Student: The target is a DUF433 domain-containing protein from Chitinophagaceae, and the binder is a small designed protein.
Target sequence: MESELYKSIVSNSEVCGGRATIKGTRLTVKTIMEHVIAGDSDEILLEAFPRLTKESLKHCKEFTTLLLDSKTLMNSFDYKNENASIDMIPRKKIRKF
Starting binder sequence: QSPKPIFSAKAKGKIIYIWSFPDRRIIVIAELDSEEEAEELSELFKKSFPEAEKKFGSKLKKVKFFSLADIMILLGLNAEEILKILQ

In silico complex, binder last:
Amino acid sequence: MESELYKSIVSNSEVCGGRATIKGTRLTVKTIMEHVIAGDSDEILLEAFPRLTKESLKHCKEFTTLLLDSKTLMNSFDYKNENASIDMIPRKKIRKF
Amino acid sequence: QSPKPIFSAKAKGKIIYIWSFPDRRIIVIAELDSEEEAEELSELFKKSFPEAEKKFGSKLKKVKFFSLADIMILLGLNAEEILKILQ
Repeated sequence: MESELYKSIVSNSEVCGGRATIKGTRLTVKTIMEHVIAGDSDEILLEAFPRLTKESLKHCKEFTTLLLDSKTLMNSFDYKNENASIDMIPRKKIRKF
Repeated sequence: QSPKPIFSAKAKGKIIYIWSFPDRRIIVIAELDSEEEAEELSELFKKSFPEAEKKFGSKLKKVKFFSLADIMILLGLNAEEILKILQ
């Protein structure tokens, strides 16, 4: 059974363990966004993944942004209310995971 | 050189800018009114994240910091979990 998550982003229990993928492919949003976050350009990604399109790459970015901006996550990851002066010095402030 | 947003995206009728700092293992998102504000925030990130949050936090209220690991966990969730988050 395939569920539509956001535009061309879907979940199919028989594809990649039901993780978010681009419809009609086995490309997970996680894999694509790992490259985006690492700094790979759109052009590099489109060349590296023939099944990826400019539109589906855009959908991956939009879908990720919706997850990060959700109110459900605000209390778990938004430390602004608990610590307005987060130093952002690596390792000292982000030592989990 | 100031870090630039790696992308921006429209979310619920607003524009969210995203910065990636792989060496620090964090992602920062911010709801901003213009590219000019994004450039200003980028310059502040070059100087200090606490100063960036101080200057823009009172105006924007939507500057959020995520660990890279948390983002990867979120992107690996199943449909039921994702749909709950999006509701």
Every structure and every outcome here is computed by a model; none has been tested in the laboratory. The first step is S20F, in the binder's second strand. What does trading a small polar serine for a large aromatic do?

Tutor: The modelled interaction gets much weaker, so the starting design remains the current lead. S20 rests against the target's I37, and its side chain hydrogen-bonds to that residue's backbone. F20 still leans on I37 but has lost the hydrogen bond. The binder also settles differently, and its I6 lets go of the target's V36. Phenylalanine is probably too bulky here, and it cannot replace the serine's hydrogen bond.

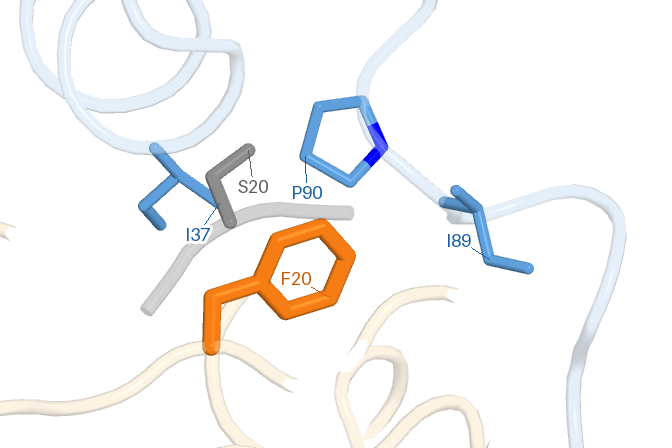
Close-up of S20F, with the old side chain in gray, the new one in orange and the target's I37, I89 and P90 in blue. In every panel, a dashed line is a polar contact in that particular model; the description keeps to bonds found in a majority of the models.

Student: Next is F7Y, in the binder's first strand. The ring stays and gains a hydroxyl. How does that fare?

Tutor: It comes out far behind in the prediction, and the current lead is unchanged. F7 sits against the target's M33, V36 and K61. Y7 keeps K61 but trades M33 and V36 for E62 and T65, a more polar neighborhood. As the binder moves, its A9 loses E62 and T65, and its K14 loses a salt bridge with the target's D69. The likely reason is that the added hydroxyl suits the greasy M33 and V36 less well than a plain ring does.

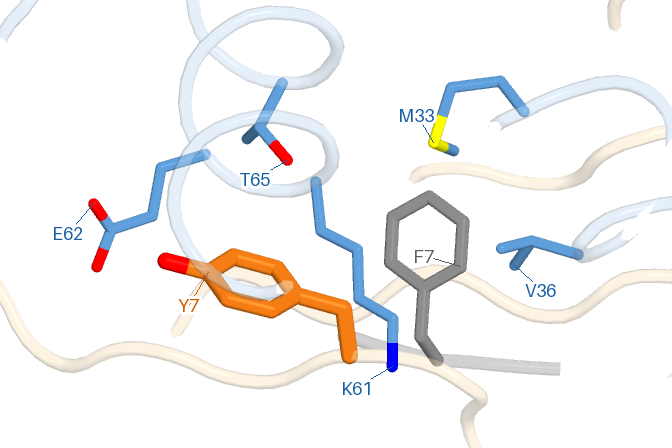
Close-up of F7Y, with the target's M33, V36, K61, E62 and T65.

Student: The following step makes two swaps, F65L/A79P. F65 is in the fourth strand and A79 in the fifth helix. What happens with both in place?

Tutor: The pair is strongly disfavored by the calculation, and the current lead carries on. In that lead both residues are marginal: F65 grazes the target's M88, and A79 lightly meets L5, S11 and G18. With the two swaps, the model no longer settles on a reliable arrangement of the complex, so there are no new contacts to interpret. Proline often disrupts helices, which makes A79P a reasonable suspect, but this step alone can't separate it from F65L.

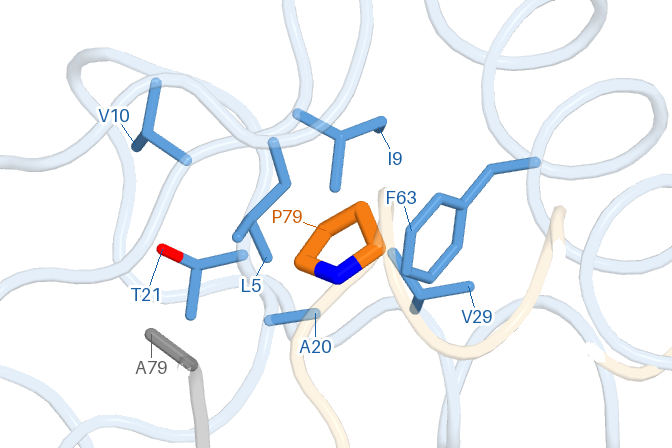
Close-up of A79P, with the variant laid onto the earlier design's pose, near the target's L5, I9, V10, A20, T21, V29 and F63.

Student: Another double now: P5M/I15K, at a position in the first strand and one in the second. Does this pair change anything?

Tutor: Yes, it is predicted to boost binding, and the design with M5 and K15 becomes the current lead. Neither position touches the target before or after, so any effect must be indirect. The binder shifts: I6 moves from the target's V36 to I37, while A11 and K12 both reach L66. S20, meanwhile, loses its contact and hydrogen bond with I37. The contacts don't settle why the balance is favorable, or which swap matters.

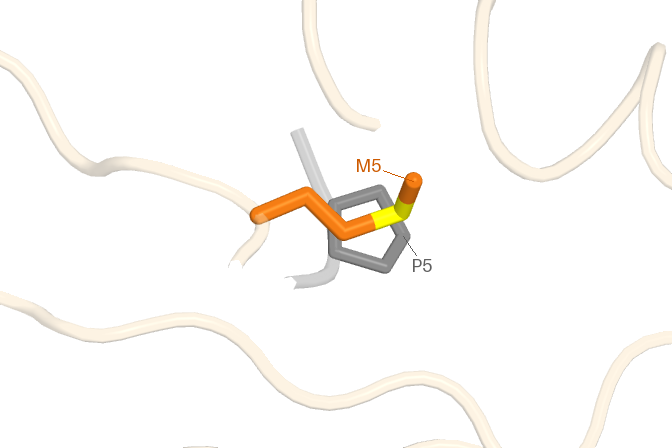
Close-up of P5M, where no target residue is close enough to be drawn.

Student: Back to position 7 in the first strand, with F7Q. What if the aromatic ring is replaced by a polar, flexible side chain?

Tutor: The modelled interaction gets far weaker, and the current lead keeps F7. The phenylalanine covers the target's M33, V36 and K61; the glutamine only brushes K61. The shifted binder does find other contacts. K4 hydrogen-bonds to the backbone of the target's G39, I6 meets V36, and S20 regains its hydrogen bond to the backbone of I37. These evidently don't make up for the loss, probably because a polar amide is a poor substitute for a ring beside M33 and V36.

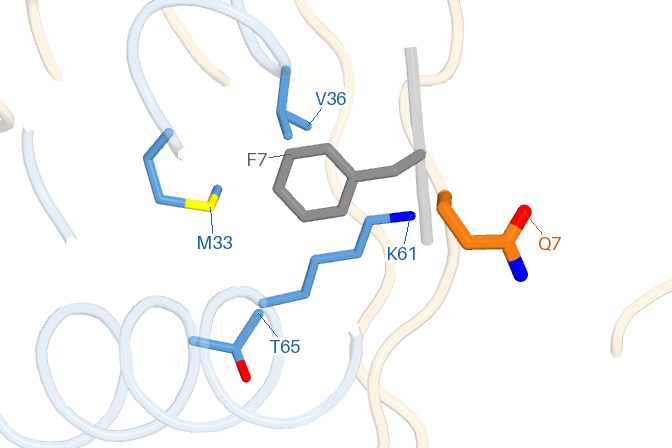
Close-up of F7Q, with the target's M33, V36, K61 and T65.

Student: Then comes L83I, in the binder's fifth helix. It has the same atoms in a different branching pattern. Is the site sensitive to that?

Tutor: Apparently not: the prediction puts it level with the current lead, which stays as it is. Both L83 and I83 rest on the target's L5, although the binder's placement changes somewhat. The simplest inference is that two nonpolar side chains of equal size serve this contact equally well.

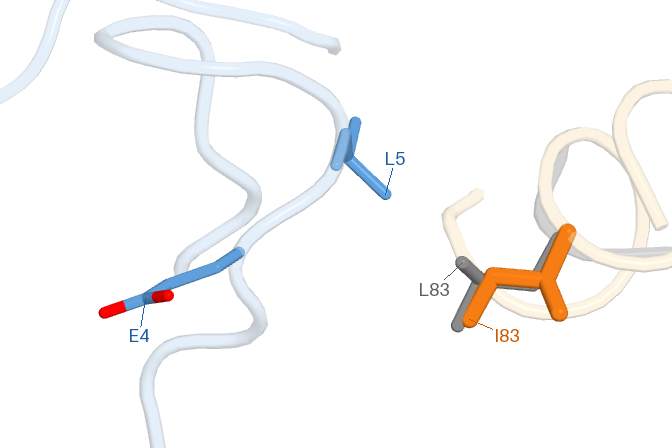
Close-up of L83I, with the target's E4 and L5.

Student: The next step is A11V, in the first strand, a small nonpolar residue made slightly larger. What does the extra bulk do?

Tutor: It comes out ahead in the prediction, so V11 joins the current lead. A11 touches the target's L66; V11 keeps that contact and adds E62. One contact is lost elsewhere, between the binder's F65 and the target's I89. The gain plausibly comes from valine's larger nonpolar surface, which covers more of the target.

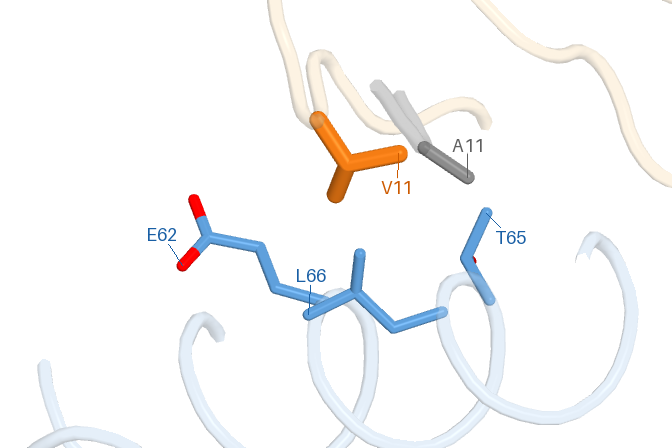
Close-up of A11V, with the target's E62, T65 and L66.

Student: A9G is also in the first strand, but it goes the other way, removing a methyl group. Can such a small loss matter?

Tutor: It is predicted to diminish binding by a large margin, and the current lead keeps A9. The alanine sits against the target's E62 and T65, and the glycine reaches neither. The change spreads, too: F7 loses M33 and V36, and I6 swaps I37 for V36. K4 gains contact with G39, including a hydrogen bond to its backbone, without rescuing the design. Glycine has no side chain to fill the space and also makes a strand more flexible, so either effect could contribute.

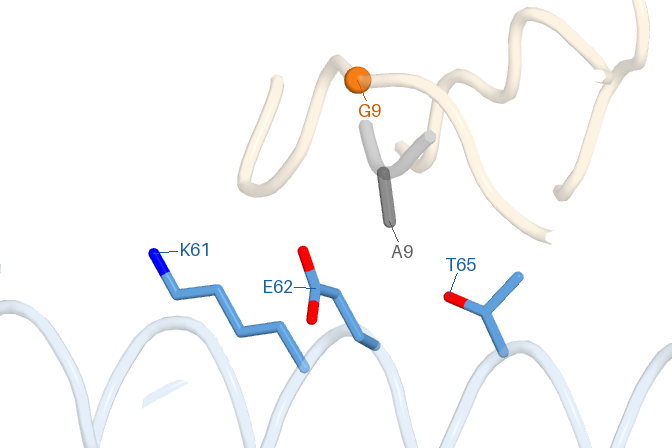
Close-up of A9G, with the target's K61, E62 and T65.

Student: Now two swaps at once, K14H/I29M, in the second and third strands. How does the pair do?

Tutor: It is disfavored by the calculation, though less severely than the glycine was, and the current lead stands. K14 forms a salt bridge with the target's D69, and H14 makes no lasting contact at all. M29 holds on to the target's L68, as I29 does, and adds D69. Elsewhere V11 gains T65 and I85 gains L73. Losing the charge pairing with D69 is the likeliest cost, but the swaps were made together, so that remains an inference.

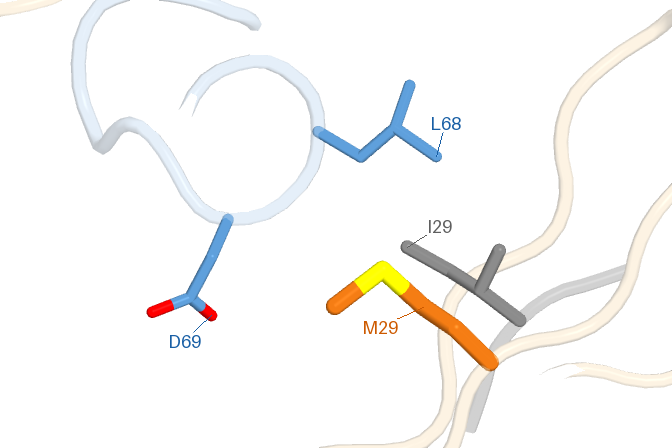
Close-up of I29M, with the target's L68 and D69.

Student: F66A/L86N comes next, in the fourth strand and the fifth helix. One swap shrinks a side chain and the other makes one polar. What is the result?

Tutor: The pair falls far behind in the prediction, and the current lead is retained. F66 covers the target's L68, while A66 just grazes M74. L86 nestles among F63, L66 and L67, while N86 only skims S70. Other greasy contacts go as well: the binder's L75 leaves F63, and both I82 and L83 leave L5. New contacts from V11 to T65 and from D70 to F77 don't compensate. The loss of nonpolar surface fits the result, but the two swaps can't be ranked.

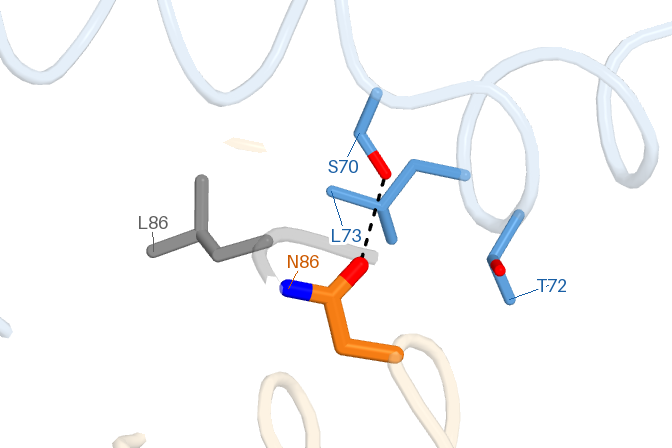
Close-up of L86N, with the old binder laid onto the new pose, near the target's S70, T72 and L73.

Student: The next swap is L68Y, in the binder's fourth helix. The target has an L68 of its own, so I mean the binder's. What does a tyrosine do there?

Tutor: This one is favored by the calculation, and Y68 enters the current lead. Leucine and tyrosine both lie against the target's I37. What differs is around them: I6 now reaches V36 as well, S20 hydrogen-bonds to the backbone of I37 again, and K64 hydrogen-bonds to the backbone of the target's L68. The larger aromatic side chain may simply cover I37 better, though the contacts don't prove it.

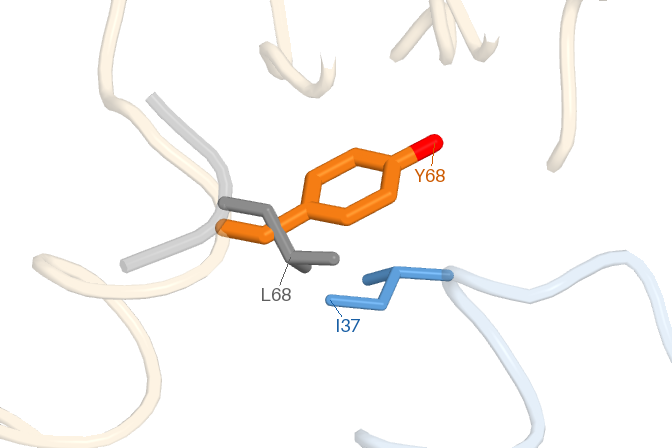
Close-up of L68Y, with the target's I37.

Student: F65L returns, this time on its own. Does the fourth strand need that phenylalanine?

Tutor: Seemingly not, since the prediction barely moves and the current lead keeps F65. The phenylalanine rests on the target's F77 and I89; the leucine only lightly meets N75, S76 and R91, while the neighboring F66 picks up N75. This also bears on the earlier F65L/A79P failure. If F65L is harmless here, A79P looks more suspect, although the rest of the binder has changed since then.

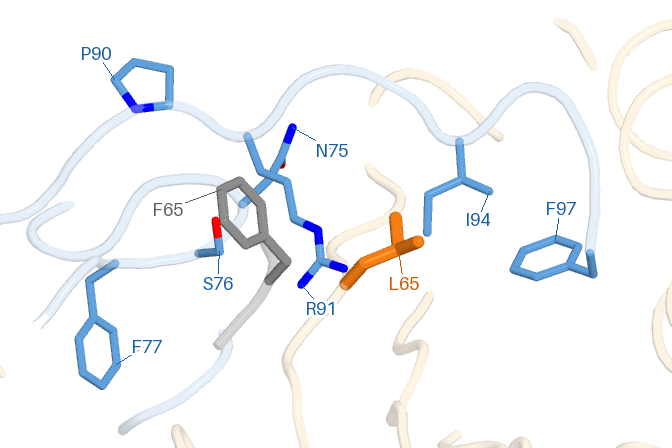
Close-up of F65L, with the target's N75, S76, F77, P90, R91, I94 and F97.

Student: The next pair is K64E/E81F. The fourth strand's lysine becomes acidic, and an acidic residue in the fifth helix becomes aromatic. Where does that leave binding?

Tutor: The modelled interaction gets weaker, and the current lead is untouched. K64's side chain hydrogen-bonds to the backbone of the target's L68, D69 and S70, and it also lies against D69 and N75. E64 keeps none of this. F81 does gain the target's L73, and the binder's F65 and F66 gain F97 and M74. A negative charge near the acidic D69 is a plausible culprit, but E81F came along with it.

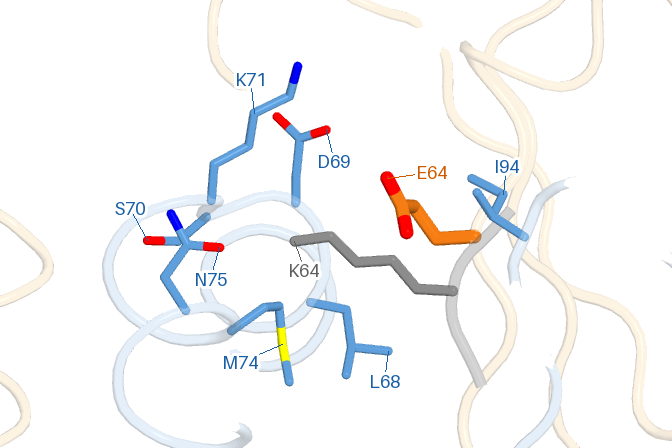
Close-up of K64E, with the target's L68, D69, S70, K71, M74, N75 and I94.

Student: Position 65 comes up again with F65Q, now a polar side chain. Is that a step too far?

Tutor: No, the calculation sees no real difference, and the current lead stays put. F65 touches the target's F77 and I89, whereas Q65 rests on M88 after a change in the binder's placement. Since leucine was also neutral here, this position probably contributes little.

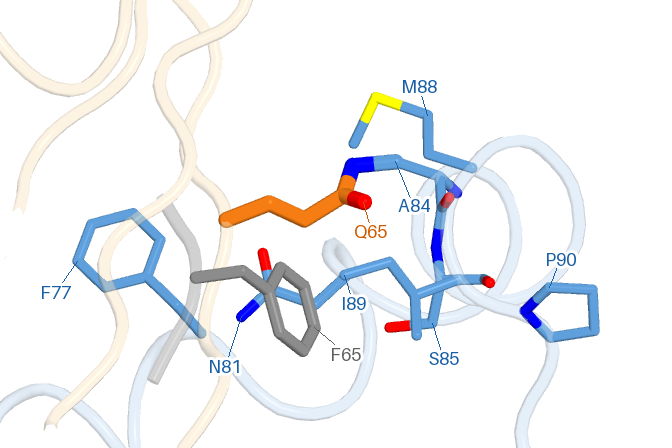
Close-up of F65Q, with the target's F77, N81, A84, S85, M88, I89 and P90.

Student: Then I6Y/V63R, one swap in the first strand and one in a loop. What do the larger side chains do?

Tutor: Together they are predicted to diminish binding sharply, so the current lead holds. I6 sits against the target's V36 and I37, and Y6 keeps neither. Position 63 is peripheral either way, moving from a light touch on N75 to one on M74. The binder shifts, I16 loses D69, and K64 loses its hydrogen bonds to the backbone of L68 and S70. The loss at I6 is the more visible one, perhaps because tyrosine is too large there, but V63R can't be cleared.

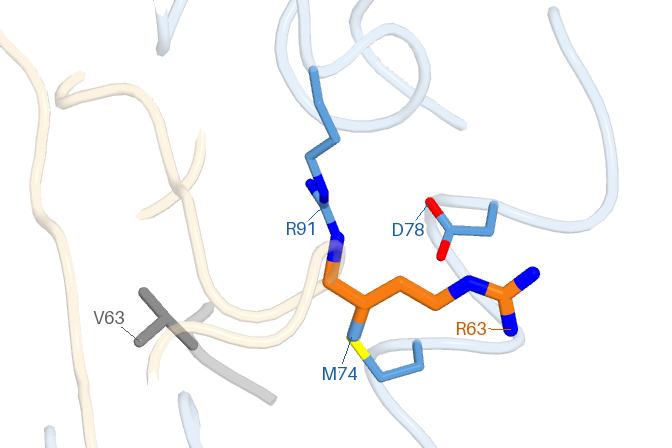
Close-up of V63R, with the old binder laid onto the new pose, near the target's M74, D78 and R91.

Student: And F7Y again, now in the current lead instead of the starting design. Same answer as before?

Tutor: Not this time: it comes out even with the current lead, which keeps F7. Here Y7 retains all three of the phenylalanine's contacts, M33, V36 and K61, and adds a hydrogen bond to the target's T65. In the starting design, the same swap lost M33 and V36. Keeping those nonpolar contacts probably explains why the hydroxyl is now tolerated.

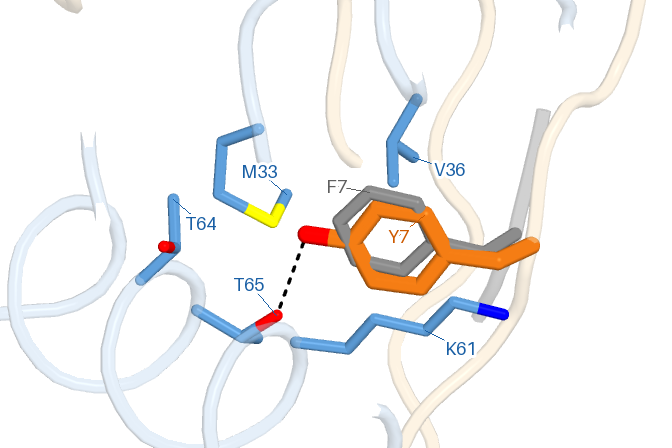
Close-up of F7Y in the later design, with the target's M33, V36, K61, T64 and T65.

Student: So which design finishes as the best?

Tutor: The one carrying P5M/I15K, A11V and L68Y, which is predicted to bind far better than the starting design.
Final binder sequence: QSPKMIFSAKVKGKKIYIWSFPDRRIIVIAELDSEEEAEELSELFKKSFPEAEKKFGSKLKKVKFFSYADIMILLGLNAEEILKILQ

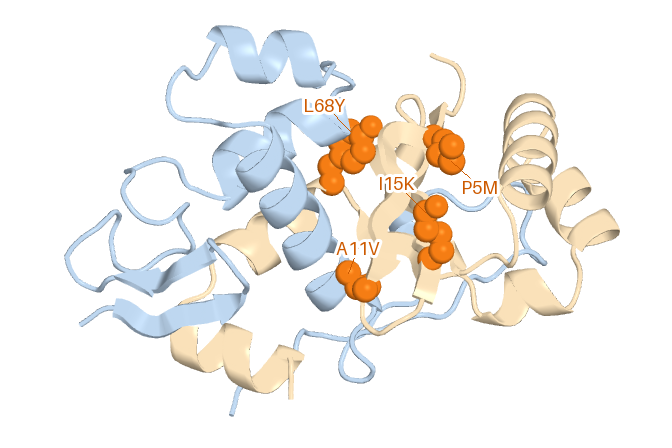
The whole final complex, with the target in pale blue, the binder in pale orange and the side chains that differ from the start as orange spheres.

Student: What, then, does this target want from a binder?

Tutor: The predictions favor a nonpolar first strand with carefully sized side chains. Position 7 wants an aromatic ring against the target's M33, V36 and K61. Phenylalanine is the safer choice, since tyrosine holds its place only in the later design, and glutamine fails. Position 9 wants at least alanine's methyl beside E62 and T65, and position 11 gains from valine over E62 and L66. Isoleucine at 6 suits V36 and I37, though the evidence against tyrosine comes from a double swap.

Around I37, the predictions favor tyrosine at 68 and a small polar serine at 20 over phenylalanine. The serine's hydrogen bond is not indispensable, though, because the P5M/I15K design improved without it.

Near the acidic D69, lysines at 14 and 64 look valuable. Replacing either went with weaker predicted binding, but always alongside another swap. Along the target's L5, F63 and the leucines from L66 to L68, the binder should stay greasy: leucine or isoleucine works at 83, and F66 and L86 are best left alone, although those two were only tested together.

Position 65 is forgiving, accepting phenylalanine, leucine or glutamine, so it is a reasonable place to vary for other reasons. What to avoid is polar side chains facing the nonpolar patches, bulk at position 20, glycine at 9 and, more tentatively, proline at 79 in the fifth helix.